# Substitutions in a minibinder against an N-acetyltransferase

The binder covers a surface of an N-acetyltransferase formed by the target's N-terminal strand, a neighbouring helix with the loop leading into it, and part of a second helix. The strand offers backbone hydrogen bonds, while the main helix presents a hydrophobic face with charged residues toward one end.

Target sequence: MINIDIERPQDIPLVQQAIIEAFGSAEEALLVNKLREDAAWIPTLSLVARDKQGTIVGHAVCTRASVGLHPAVTLAPVSVHPAYQGVGIGSALVIAIIEAARDAGEKLMTVLGHPDYYPRFGFQPASAYGVICQLNDGPDAAKMIMSLDNSAIPGGNMGFCKPMTESIQAWQPDHA

Starting design, an 80-residue minibinder: GYVLLTVTRKGGRVRVTVEELDDAEAERAMAEVRARASRSAKARRLVERYSRLFGLTAVAASLEETPDEEVMRIVFDRDQ

Folding the sequences together gives this model.
Amino acid sequence: MINIDIERPQDIPLVQQAIIEAFGSAEEALLVNKLREDAAWIPTLSLVARDKQGTIVGHAVCTRASVGLHPAVTLAPVSVHPAYQGVGIGSALVIAIIEAARDAGEKLMTVLGHPDYYPRFGFQPASAYGVICQLNDGPDAAKMIMSLDNSAIPGGNMGFCKPMTESIQAWQPDHA
Amino acid sequence: GYVLLTVTRKGGRVRVTVEELDDAEAERAMAEVRARASRSAKARRLVERYSRLFGLTAVAASLEETPDEEVMRIVFDRDQ
């Protein structure tokens, strides 16, 4: 049994460890640490996955973002412990955070991620709606957006908080 | 194998549980969920949404609503 719920303050050290284990490096955990201290941090959109013993085995977070002048949230990172990657915890985390964002009244979610993974959740190429991210030279298909309330997706530039902007600008494709 | 997804909404808070089921657990879960099955348009929309999101076939589903809480349960067949 995997249980997904809002991160609590006492979970923070264990979440940091779980992110490091998921990615095999400290980079993503350092990003999340910076995000917690940014005004873009939304505490109810930081979710943890726990196993039956209470061990944190995954984490997902959305932070304040924008499309042009329209408020949005952006999803990153999504972390799943390697030992649990075959049981759908990543999908469950993304489902949970999409539903939590809807319930919070958010209308738009952006993601910069694997084009083979996120479309299953309803994400579509942002460029199809005139939504643009020029912070890196990553492939168009990896820059995605979803309407959370079925309203029309407005065009405009994707905006992010400073730690996210810096992370996106530093992002390199496997061959760059 | 089988997976039970539970999505609970209470007080503006969303909780999600995912449970892999052995054969005995799956028989109990399907029987319990089918006994509480809803034919509402909302239940059908949620089943379609979560089936698509997981890429799995739903074999039983229920939606139970009270003034304080909404609970969606779906049993998925991982093997189809």

The binder's second strand pairs with target I2 and I4, and its second helix lies across target I95. All structures and binding outcomes described here are computed, not measured. Each variant is compared with its parent, the best design up to that point, and its substitutions are carried forward only if it improves on that parent.

## V16->K and F54->N

Binder V16, in the second strand, forms a backbone hydrogen bond with target I4 and rests against I4 and A96. F54, in the second helix, touches target A92 and I95. The variant is predicted to bind far worse. It cannot be placed reliably on the target, so its contacts are unknown. Putting a charge and an amide against hydrophobic surface is a plausible cause.

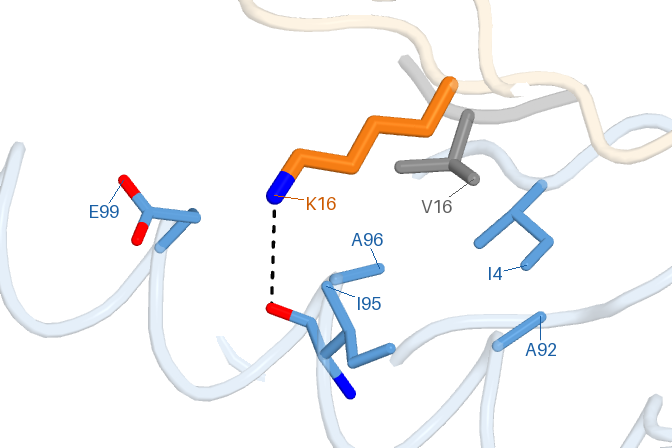
V16->K, with the old side chain gray, the new one orange, and target I4, A92, I95, A96 and E99 blue. Throughout, dashed lines are the polar contacts of just the one model drawn; a bond that most other predictions lack is treated as absent in the text.

## E20->Y and L53->V

E20, in the second strand, only grazes target V87, while helical L53 sits against target I95 and F121. The modelled interaction gets much stronger, and this variant becomes the parent. Y20 lies against V87 and hydrogen-bonds to its backbone, V53 keeps both of leucine's partners, and binder F54 gains contact with target G88. The tyrosine's hold on the loop may explain the gain, although neither substitution is tested alone.

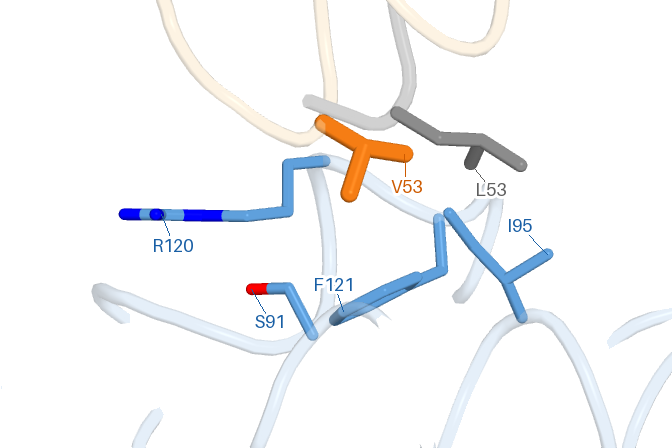
L53->V beside target S91, I95, R120 and F121.

## Y20->E and F54->M

Binder Y20 holds target V87, and F54 covers target G88, S91, A92 and I95. The predicted effect of replacing both is strongly negative. E20 still touches V87 but lacks the hydrogen bond, and M54 only skims G88, S91 and I95. A new backbone hydrogen bond from binder V53 to target S91 apparently cannot offset the loosening at both sites.

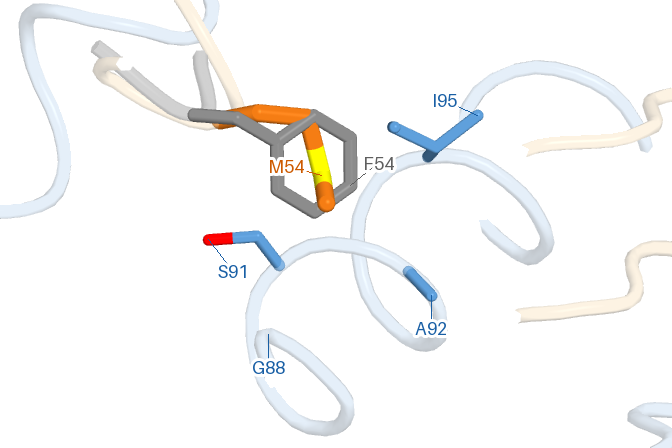
F54->M with target G88, S91, A92 and I95.

## V7->G and E19->V

V7, in the first strand, makes marginal contact with target I95, and E19, in the second, leans on target M1. This variant is predicted to bind much more weakly. G7 has no lasting target contact and V19 still meets M1, changes too small to explain the result. Glycine may destabilize the binder's sheet.

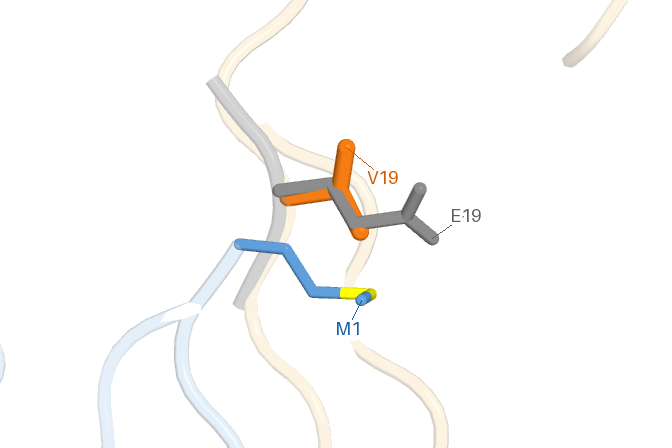
E19->V next to target M1.

## V16->L and R49->H

Binder V16 fits against target I4 and A96. R49, in the second helix, forms a salt bridge with target E99 while lying near the like charge of target R102. The modelled interaction gets far weaker. L16 keeps the strand pairing and additionally reaches target A92 and I95, while H49 makes a hydrogen bond to E99 in place of the salt bridge. Crowding by leucine, loss of the charge pair, or both could be responsible.

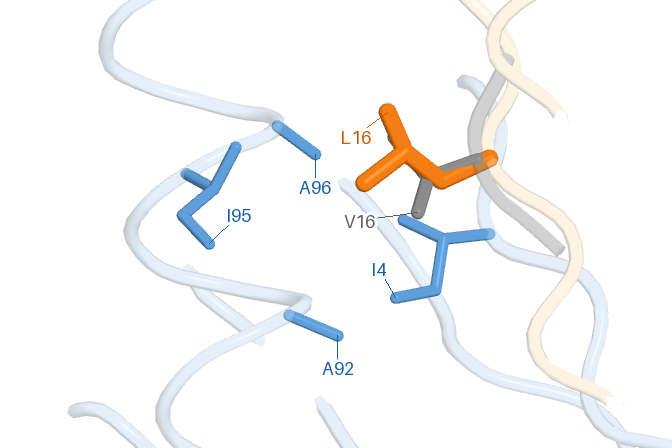
V16->L among target I4, A92, I95 and A96.

## V7->Y and V16->W

Aromatic residues replace two binder valines: V7, at the fringe of target I95, and V16, against target I4 and A96. The predicted effect is large and negative, and no dependable bound arrangement emerges. Tryptophan is probably too bulky to fit between the target's strand and helix, though the tyrosine may contribute.

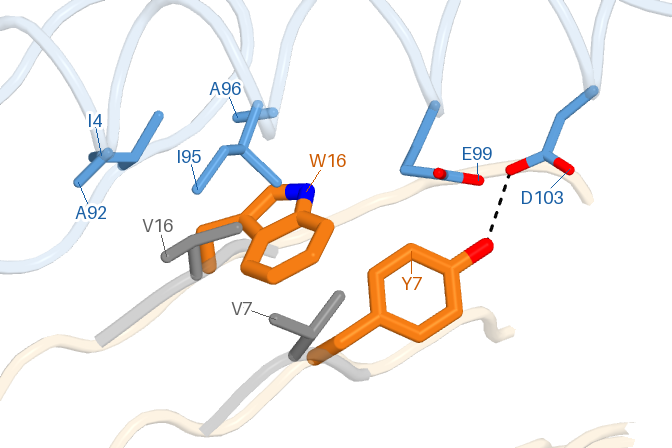
V16->W and V7->Y with target I4, A92, I95, A96, E99 and D103.

## V53->I and F54->Y

In the binder's second helix, V53 touches target I95 and F121, and F54 spans target G88, S91, A92 and I95. Predicted binding is essentially unchanged, so the parent stays. I53 keeps the same partners, and Y54 adds hydrogen bonds to the backbone of G88 and A92. These bonds may only repay the cost of removing water from the hydroxyl.

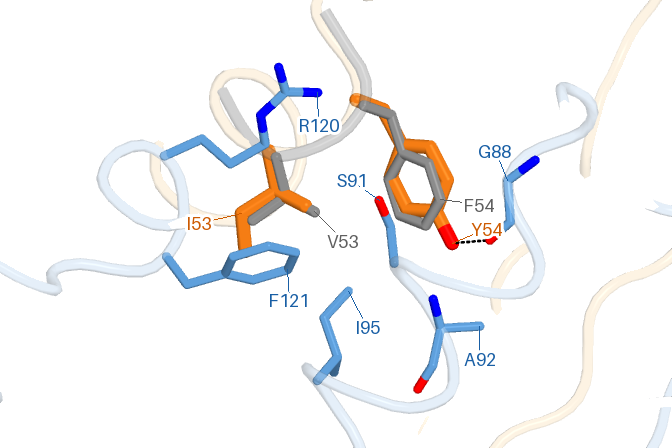
F54->Y and V53->I facing target G88, S91, A92, I95, R120 and F121.

## V3->M and R9->V

Both positions lie in the binder's first strand, where V3 has no persistent target contact and R9 forms a salt bridge with target D103. The variant is predicted to bind more tightly and becomes the parent. M3 brushes target V87, and V9 retains only a light touch on D103. These contacts do not readily explain the gain. Valine's preference for strands could help, as could methionine's longer reach.

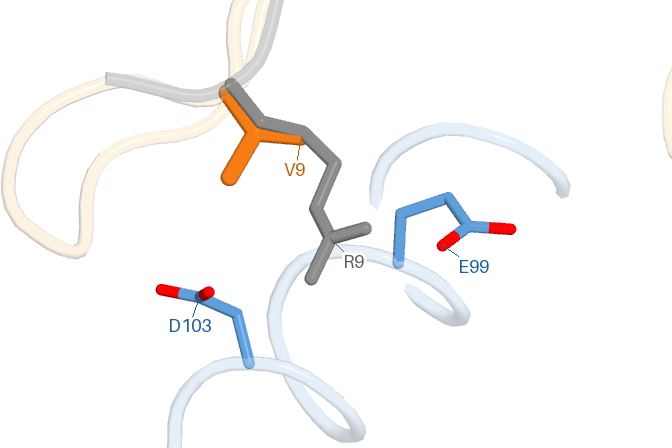
R9->V near target E99 and D103.

## V16->E and F54->I

In the new parent, V16 still adjoins target I4 and A96, and F54 rests on target G88, S91 and I95. With both replaced, the design is predicted to bind far worse. E16 preserves the backbone pairing but puts a carboxylate among target I4, A92 and A96, where burying an unpaired charge is probably costly. I54 reaches only I95, and binder Y20 no longer lies against target V87, which may add to the loss.

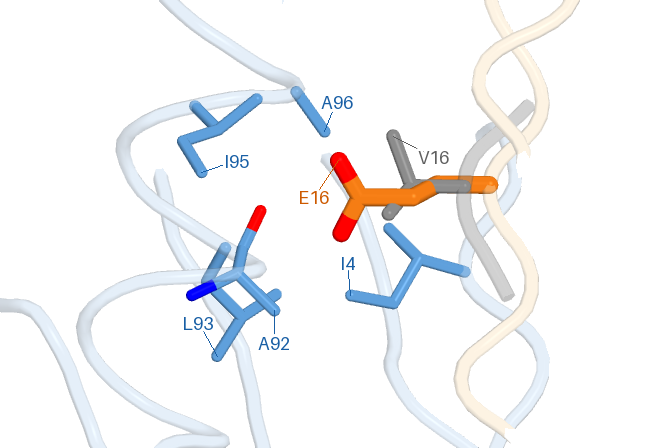
V16->E among target I4, A92, L93, I95 and A96.

## V53->A and F54->M

Binder V53 contacts target I95 and F121, beside F54 on target G88, S91 and I95. The predicted effect is positive, and both substitutions are carried forward. A53 and M54 keep those partners, and A53 adds a backbone hydrogen bond to S91. Elsewhere, binder G12 gains a backbone hydrogen bond to target D103, while binder Y50 and R52 settle against target E99 and R120, respectively.

Methionine made only light contact when it accompanied V53 and E20 in an earlier variant. The smaller alanine may let the helix sit closer, which would make the value of M54 depend on its neighbours.

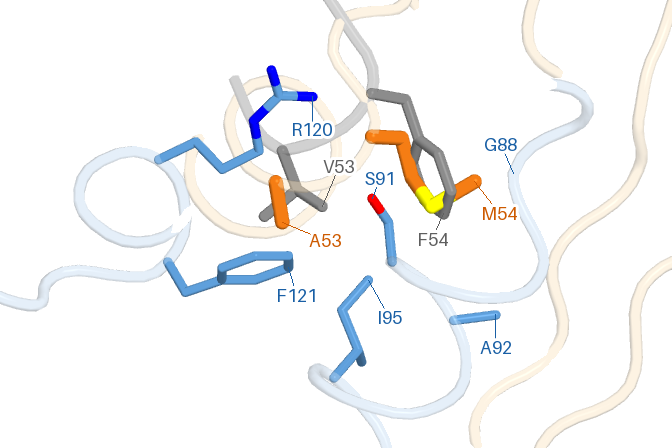
F54->M and V53->A opposite target G88, S91, A92, I95, R120 and F121.

## V7->S and Y20->R

Binder V7 lightly touches target I95 and E99, while Y20 rests on target V87 and bonds to its backbone. The modelled interaction gets weaker. S7 makes no sustained contact, and R20 only grazes V87. Binder V18 shifts from target I89 to I2, and binder G12 and Y50 lose their hydrogen bonds to the target. Losing the tyrosine's grip is a likely factor, and serine may also support the sheet less well than valine.

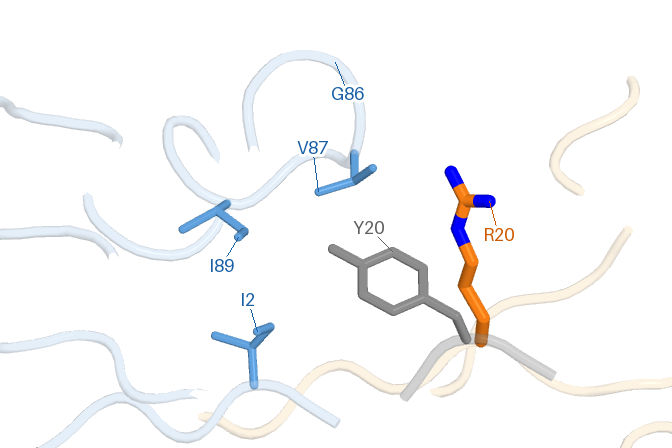
Y20->R with target I2, G86, V87 and I89.

## V9->Y and A53->Q

Binder V9 lies against target D103, and A53 touches target I95 and F121 while bonding to S91. This variant is predicted to bind worse. Y9 contacts D103 and hydrogen-bonds to target E99, and binder Y20 gains target I89. Q53 keeps I95 and F121, but the S91 bond disappears, as does the bond from binder G12 to D103. The larger side chains may hold the binder's backbone away from the target.

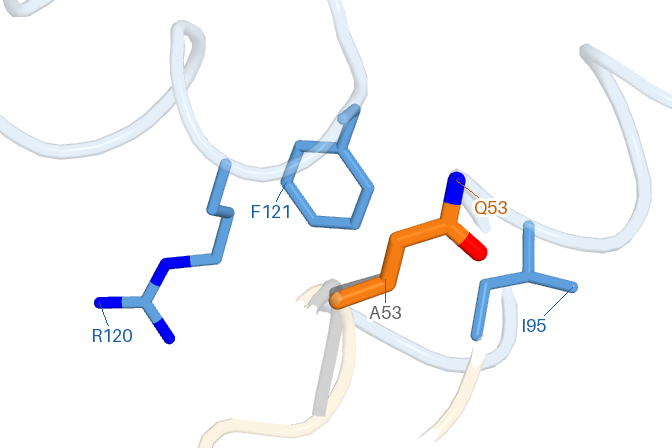
A53->Q beside target I95, R120 and F121.

## V14->Y and T17->W

In the binder's second strand, V14 sits on target E99 and A100, and T17 on target N3. The predicted effect is negative. Both aromatic residues keep those contacts, with Y14 extending to target D103 and W17 to target M1. Binder V9 and G12, however, lose their hold on D103, suggesting that the tyrosine displaces more useful interactions than it supplies.

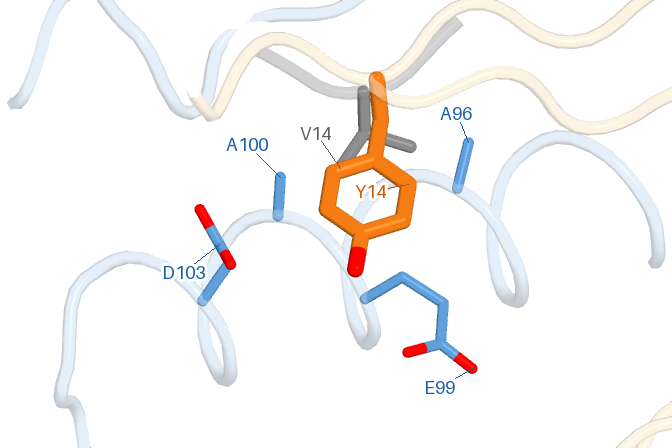
V14->Y with target A96, E99, A100 and D103.

## K10->R and F76->L

Neither K10, in the binder's first strand, nor F76, in its fourth, consistently touches the target. The modelled interaction stays about the same. R10 and L76 also remain out of contact, which probably explains why they are tolerated.

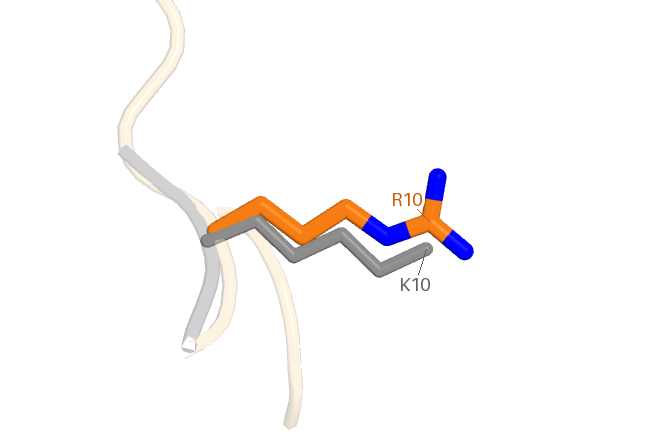
K10->R, with no target residue near enough to be drawn.

## V18->W and Y20->I

Binder V18 pairs with the backbone of target I2 and touches I89, while Y20 holds target V87. Predicted binding is comparable to the parent's. W18 retains the pairing, hydrogen-bonds to the V87 backbone and covers target G88, I89 and A92. I20 touches V87 without bonding to it, and binder A53 loses its bond to target S91. The gains and losses seem to cancel, with tryptophan taking over part of the tyrosine's role.

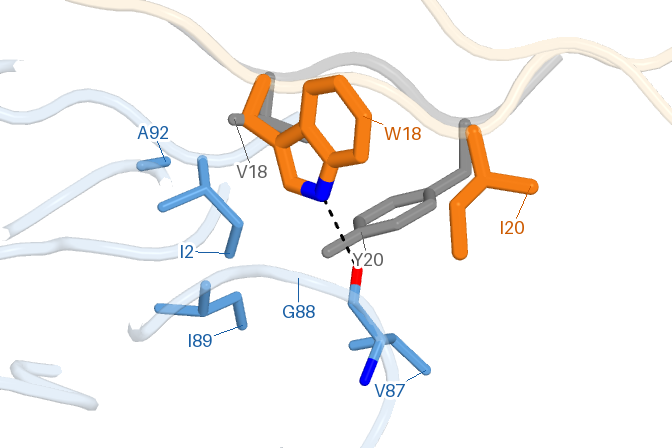
V18->W and Y20->I alongside target I2, V87, G88, I89 and A92.

## V9->R and K10->R

Binder V9 rests on target D103, and K10 has no regular partner on the target. The predicted effect is roughly neutral, and the parent is retained. R9 forms salt bridges with target E99 and D103, R10 stays out of contact, and binder G12 loses its bond to D103. The salt bridges may merely compensate for that bond. This also cautions against crediting the earlier gain to R9->V alone.

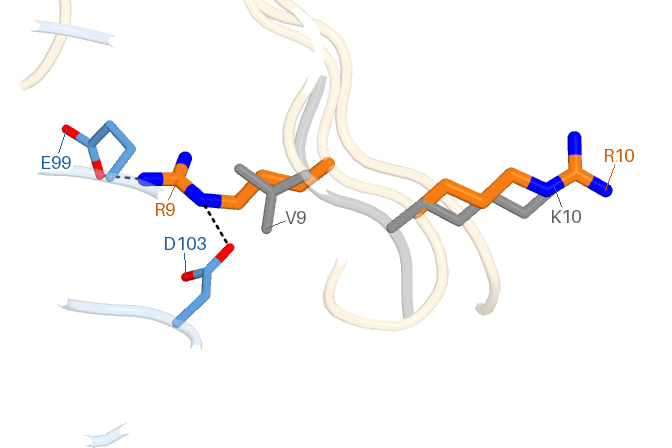
V9->R and K10->R near target E99 and D103.

## The design with V3->M, R9->V, E20->Y, L53->A and F54->M

The best design of the series is the variant that introduces A53 and M54 together. It is predicted to bind far better than the starting design.

Final sequence: GYMLLTVTVKGGRVRVTVEYLDDAEAERAMAEVRARASRSAKARRLVERYSRAMGLTAVAASLEETPDEEVMRIVFDRDQ

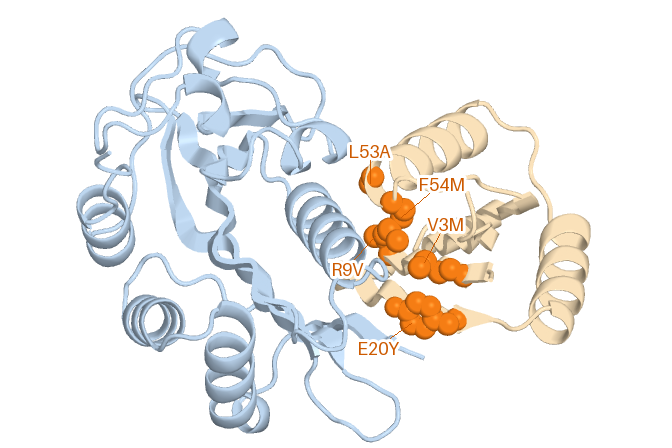
The whole final complex, with the target pale blue, the binder pale orange and the side chains that differ from the start as orange spheres.

The predictions favor a binder strand that pairs with target I4 and I2 through positions 16 and 18, with binder R13 and R15 forming salt bridges to target D5. Position 16 appears to need a compact hydrophobic residue such as valine: every variant with a larger or charged residue there is predicted to bind far worse, although each carries a second substitution. At the target's loop, the models favor an aromatic residue that hydrogen-bonds to the V87 backbone, either Y20 or W18 accompanied by I20.

On the binder's helix, the preferred pairing is a small residue at 53 with methionine at 54, covering target G88, S91, I95 and F121, while binder R49 and Y50 engage target E99. Binder position 9 accepts valine or arginine. As far as paired substitutions can show, the predictions argue against glycine or serine at 7, and against bulky residues at 9, 14 or 53 that add side-chain contacts at the expense of backbone hydrogen bonds without adequate compensation.